An antibody Fv against a FeoA family protein

A phenylalanine on a β-strand marks this site on the FeoA family protein of Massilicoli timonensis, its ring flanked by a glutamate-bearing turn and a proline-containing loop. The binder is an antibody Fv. All structures and binding outcomes described here come from prediction, and none has been measured.

Target sequence: MRADELASGACAKIAKIDVPAKLHDHFFHQGIYAGAKICFLRCAPLHDPLLFEIEGIFFAIRRKDAHQILLKE

Starting Fv: VH: QVQLQESGPGLVAPSQSLSITCTVSGFSLTDYAINWVRQPPGKGLEWLGMIRSSGSANYNSALKSRLSISKDNSKSQVFLKMNSLHTDDTARYYCARFASFPKNYWGQGTTVTVSS VL: DIVLTQSPASLSASVGETVTITCRASGNLILLLAWYQQKQGKSPQLLVYYAGYLADGVPSRFSGSGSGTQYSLKINSLQPDDFGSYYCQHLSFPPTFGGGTKLEIK

Residues are numbered sequentially along each chain, and those of the binder are labelled heavy or light. At the start, the target's Phe58 lies against light Leu32 and Leu91, and its Glu55 hydrogen-bonds to heavy Ser53. Each trial alters the best design so far, called the reference.

In the first trial, heavy S53Y, S54R and F98T yield a binder predicted to grip the target more firmly than the starting design. In CDR-H2, Tyr53 gives up the serine's hydrogen bonds to target Glu55 but packs against it and Lys37, bonding instead to Glu53 and the Gly56 backbone. Heavy Arg54 reaches target Tyr33 and Ala36 and forms a salt bridge with Glu55. In CDR-H3, Thr98 loses the phenylalanine's contact with target Gly56. Longer side chains plausibly suit this acidic turn, but the pose also shifts, and no single change can be credited. All three enter the reference.

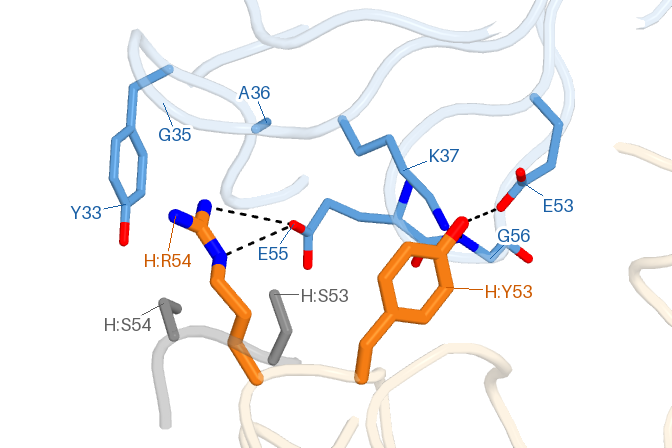
Heavy S53Y and S54R near target Tyr33, Lys37, Glu53 and Glu55, with old side chains gray, new ones orange and target residues blue. These views use one predicted model apiece and draw its polar contacts as dashes; only those that persist from model to model count as bonds in the text.

The mutant with heavy D31Q and R52M and light L32Q looks like a large step backward in predicted binding. It has no reliable pose, so only the former contacts can be read. Heavy Arg52 bonded to the backbone of target Gln30, which methionine's side chain cannot do, and light Leu32 covered target Phe58, Phe59 and Ala60, a greasy surface ill suited to glutamine. Heavy Asp31 only grazed target Lys37.

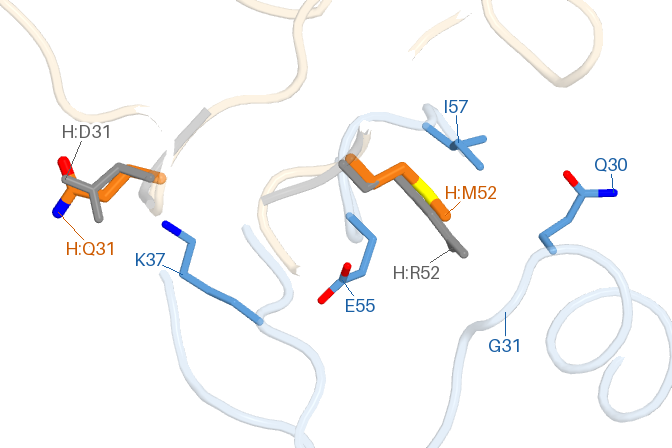
Heavy R52M and D31Q, laid onto the reference pose, with target Gln30, Lys37 and Glu55.

Heavy A99S with light L32A and S92R shifts predicted binding very unfavorably. Heavy Ser99 loses the alanine's packing on target Gly56 and Phe58, and light Ala32 meets target Leu51 in place of the strand from Phe58 to Ala60. Light Arg92 finds no lasting partner, whereas serine bonded to the Phe58 backbone. The likely cost is a general loosening around that ring.

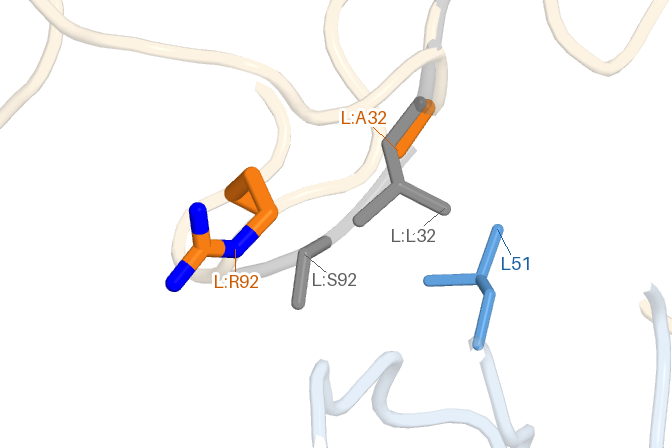
Light L32A and S92R near target Leu51, with the old binder laid onto the new pose.

With heavy S100D, the binder is predicted to grip the target worse. This CDR-H3 serine only brushed target Phe58, and aspartate makes no stable contact. The contacts explain little, although a negative charge may be unwelcome near target Glu53, which neighboring heavy Ala99 now touches.

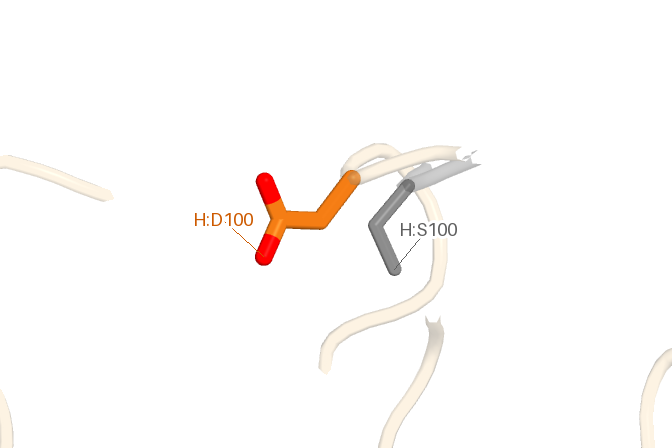
Heavy S100D, with no target residue close enough to be drawn.

Set against the reference, the variant with light G52Y, Y53F and F93A has superior predicted binding. In CDR-L2, Tyr52 reaches target Pro45, where glycine offered nothing. Light Phe53 loses the hydrogen bond to the target's Cys43 backbone but lies against both Arg42 and Pro45. In CDR-L3, Ala93 largely withdraws from target Gln30. Aromatic rings pack well on proline, which may explain the gain, though the changes are not separated. All three are carried forward.

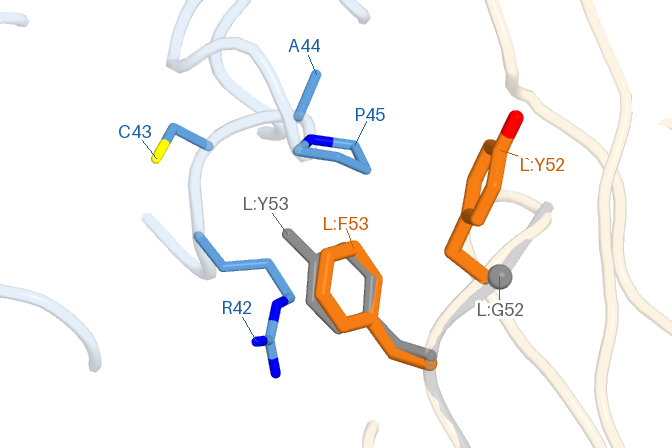
Light Y53F and G52Y beside target Arg42, Cys43 and Pro45.

The variant with heavy D31S and A99I and light Y52D shows much poorer predicted binding. Light Asp52 abandons target Pro45, and heavy Ile99 keeps target Phe58 but loses Gly56, perhaps because a branched side chain fits badly there. Heavy Ser31 stays marginal, like the aspartate before it. Light Tyr49, a framework residue, also loses its hold on target Arg42.

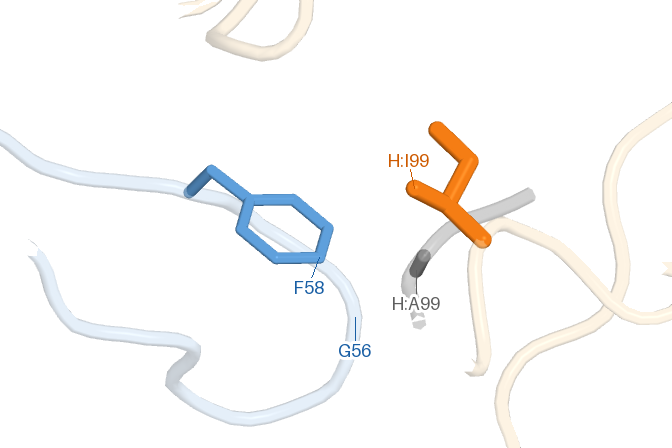
Heavy A99I beside target Gly56 and Phe58.

Heavy D31K and R52F with light Y50H yield a binder expected to grip far less firmly, and no dependable pose emerges. Heavy Asp31 was peripheral, but heavy Arg52 again loses its means of bonding to target Gln30. Light Tyr50 had packed against target Ala44, Leu51 and Ala60 while bonding to the Pro49 backbone, a reach that the shorter histidine probably cannot match.

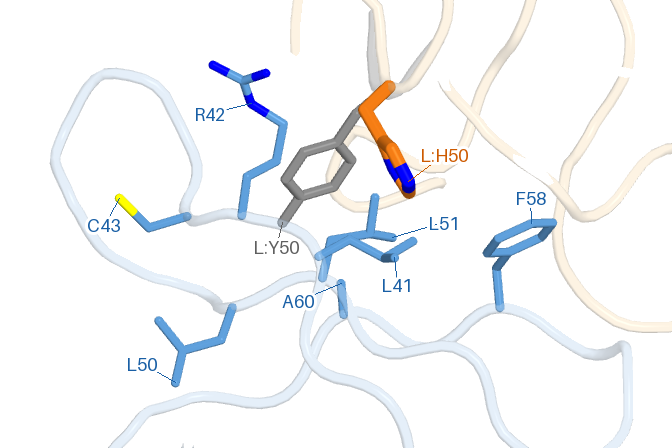
Light Y50H, laid onto the reference pose, near target Cys43, Leu51 and Ala60.

The mutant combining heavy A33G with light F53L and S92Y looks, in the prediction, like a major setback. Light Leu53 loses the ring's contacts with target Arg42 and Pro45, and light Tyr49 again leaves Arg42. Heavy Gly33 drops a faint contact with the target's Glu55 turn, while light Tyr92, like the serine, only skims the surface. The lost packing around target Arg42 is a plausible cause.

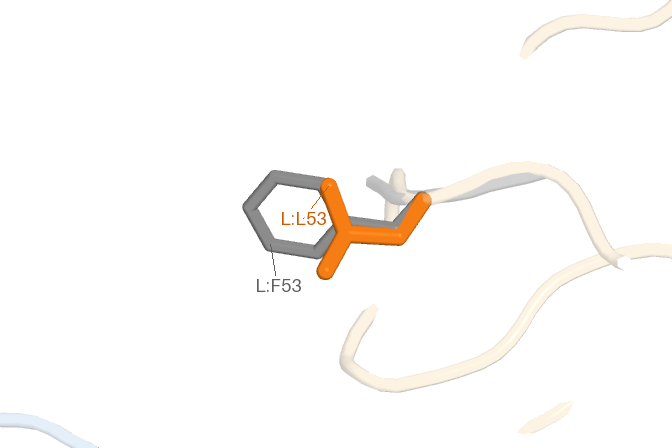
Light F53L, with the old binder laid onto the new pose and no target residue close enough to be drawn.

Placed in the reference, heavy R52W and F101Y with light I30D shift predicted binding sharply for the worse, leaving the pose undetermined. Tryptophan puts a rigid, uncharged ring where heavy Arg52 reached target Gln30 and Glu55. The other changes add polarity at nonpolar contacts, those of heavy Phe101 with target Leu41 and Phe58 and of light Ile30 with target Ala60. Any of these could be responsible.

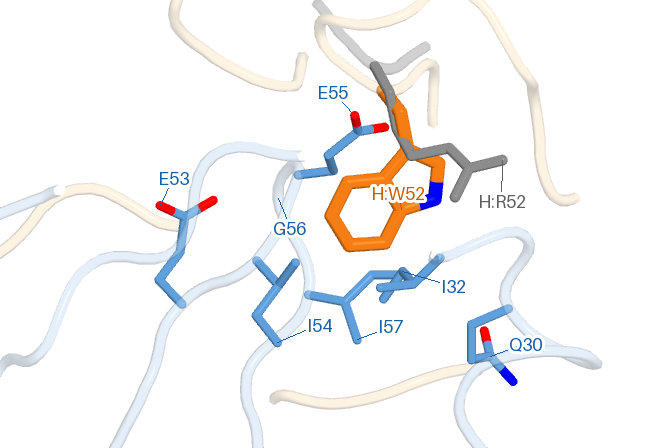
Heavy R52W, laid onto the reference pose, among target Gln30, Glu55 and Ile57.

With heavy S56R, the binder is predicted to grip the target better. The CDR-H2 serine had no lasting contact, whereas arginine just reaches target His29, Gln30 and Gly31 at the end of a helix. Such light contact hardly explains the gain, though a positive charge may suit the exposed carbonyls at a helix's C-terminus. The change joins the reference.

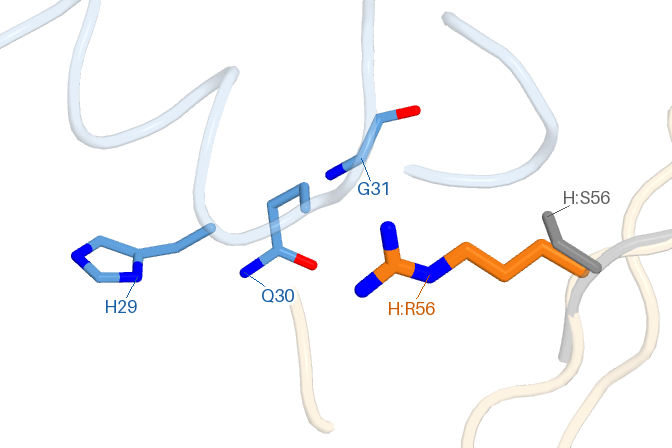
Heavy S56R beside target His29, Gln30 and Gly31.

Compared with the reference, the light F53W variant is indistinguishable in predicted binding. Tryptophan preserves the packing on target Arg42 and Pro45 and adds a hydrogen bond to the Cys43 backbone. Either ring seems to cover this surface adequately, and phenylalanine stays.

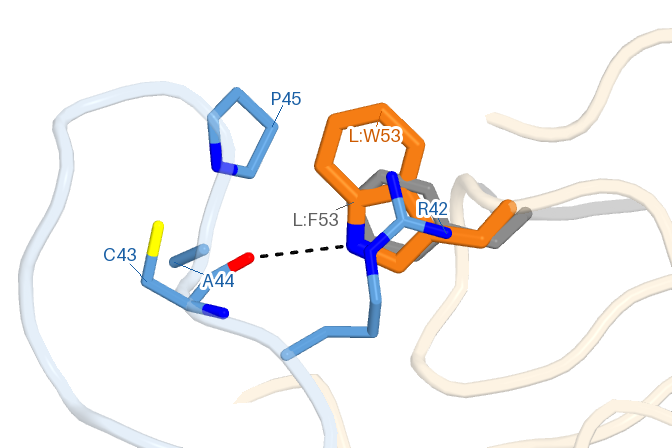
Light F53W beside target Arg42, Cys43 and Pro45.

The variant with heavy A33T and F101V and light F53E shows far weaker predicted binding. Light Glu53 forms a salt bridge with target Arg42 but gives up Pro45. Heavy Thr33 gains a bond to the target's Glu55 backbone and packs on Gly56, and heavy Val101 still touches Phe58. However, heavy Met50 loses target Gly56, and heavy Ala99 loses both Gly56 and Phe58. The new polar contacts apparently cannot repay the lost packing.

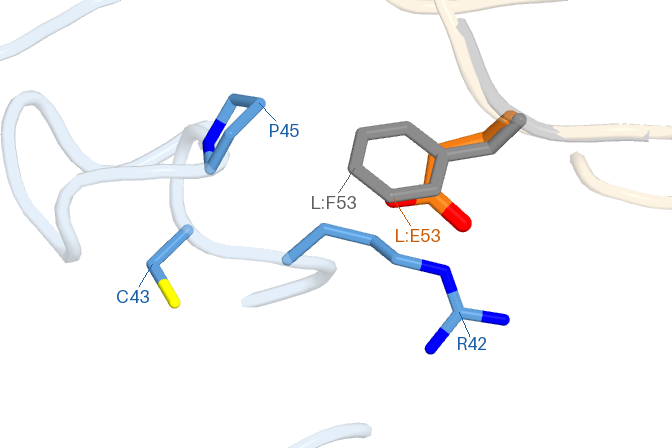
Light F53E beside target Arg42, Cys43 and Pro45.

Heavy R52K and A99I with light Y50R yield a binder predicted to hold the target much less firmly, with no trustworthy pose. Lysine keeps the charge with which heavy Arg52 now pairs with target Glu55, but lacks its broad hydrogen-bonding group. Heavy Ile99 adds bulk where alanine met target Gly56 and Phe58, and light Arg50 replaces a well-packed ring with a charge near target Arg42. Their separate effects are unknown.

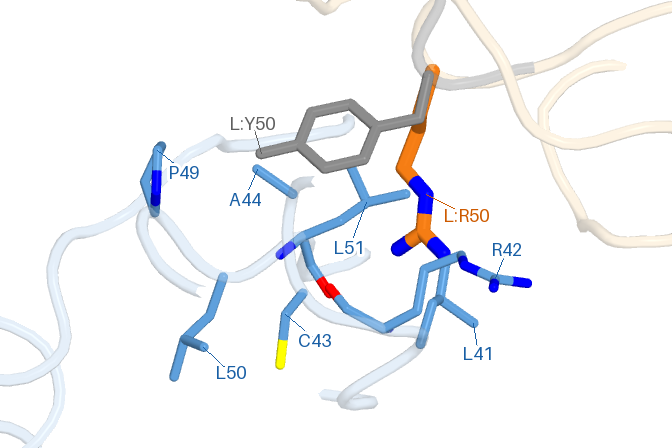
Light Y50R, laid onto the reference pose, near target Arg42, Pro49 and Leu51.

The light Y52F mutant looks like a wash in predicted binding. Phenylalanine rests on target Pro45 as tyrosine does, suggesting that the ring makes this contact and the hydroxyl is dispensable. The reference retains tyrosine.

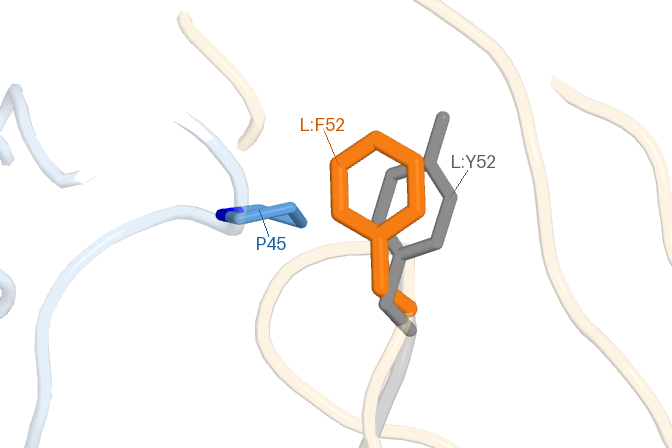
Light Y52F against target Pro45.

Light A93N, placed in the reference, leaves predicted binding about where it was. Asparagine packs against target Gln30 and Ile57, which alanine only brushed, and hydrogen-bonds to Gln30. That bond may merely replace one to water, and the change is not kept.

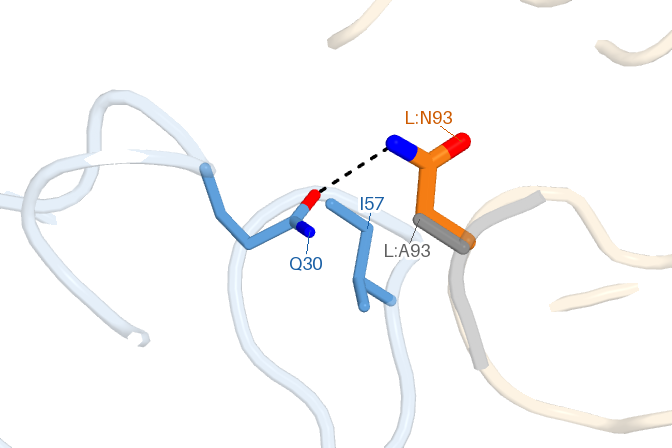
Light A93N beside target Gln30 and Ile57.

With heavy R56Y and light Y50G and L91Q, the binder is expected to grip far worse. Light Gly50 retains only a trace of contact with target Leu51, in place of the tyrosine's broad packing and backbone bond. Heavy Tyr56 moves from the helix end to target Phe28. Light Gln91 still packs on target Phe58 and gains a backbone hydrogen bond there, but heavy Ala99 and Phe101 both leave that ring. Packing thus appears to suffer on both chains.

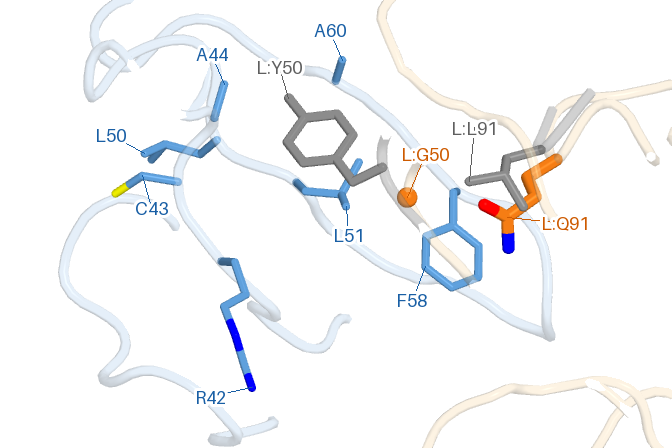
Light Y50G and L91Q near target Ala44, Leu51, Phe58 and Ala60.

Against the reference, the variant with heavy Y53F and light F53Y and L91Q proves greatly inferior in predicted binding. Heavy Phe53 still packs on the target but lacks the hydroxyl that now bonds to the Lys37 backbone. Light Tyr53 recovers the bond to the target's Cys43 backbone while losing Pro45, and light Gln91 only grazes the Phe58 that leucine covered. These modest losses may add up, though none is isolated.

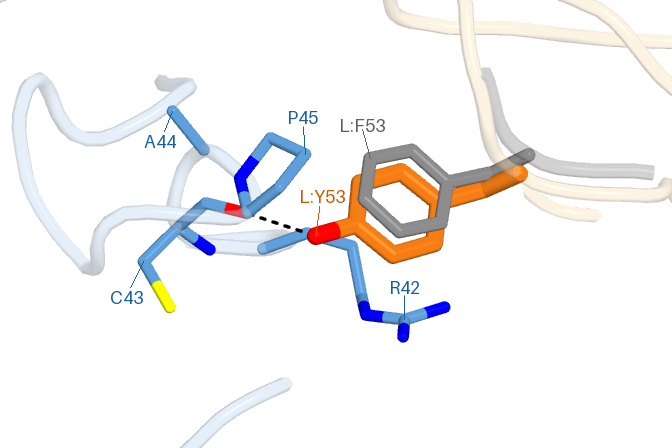
Light F53Y beside target Arg42, Cys43 and Pro45.

The best design overall is the reference established by heavy S56R. It carries heavy S53Y, S54R, S56R and F98T and light G52Y, Y53F and F93A. Its modelled interface is confident, and its predicted binding is far better than that of the starting design.

Final Fv: VH: QVQLQESGPGLVAPSQSLSITCTVSGFSLTDYAINWVRQPPGKGLEWLGMIRYRGRANYNSALKSRLSISKDNSKSQVFLKMNSLHTDDTARYYCARTASFPKNYWGQGTTVTVSS VL: DIVLTQSPASLSASVGETVTITCRASGNLILLLAWYQQKQGKSPQLLVYYAYFLADGVPSRFSGSGSGTQYSLKINSLQPDDFGSYYCQHLSAPPTFGGGTKLEIK

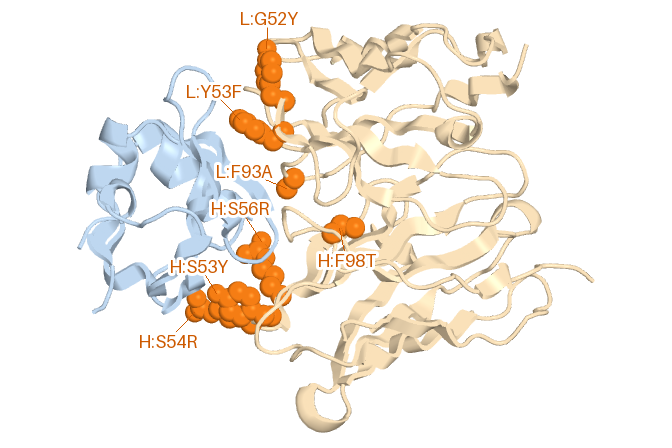
The final complex, with the target pale blue, the binder pale orange and side chains that differ from the start shown as orange spheres.

The predictions favor a binder that surrounds target Phe58 and its strand with nonpolar side chains: light Ile30, Leu32 and Leu91, heavy Met50 and Phe101, and a small alanine at heavy position 99. Light Ser92 adds a backbone contact there. Around target Glu55 they favor heavy Arg52 and Arg54 for salt bridges, with heavy Tyr53 for packing and hydrogen bonding, while heavy Arg56 helps at the nearby helix end. From target Arg42 to Leu51 they favor aromatic rings: tyrosine at light positions 49 and 50, tyrosine or phenylalanine at 52, and phenylalanine or tryptophan at 53.

The predictions argue against aspartate at heavy position 100, and against trading nonpolar packing for polar contacts; an extra hydrogen bond alone brings no evident gain. Every variant replacing heavy Arg52 or light Leu32, Tyr50 or Leu91 fares far worse, so these are best retained, with the caution that each was altered only alongside other changes.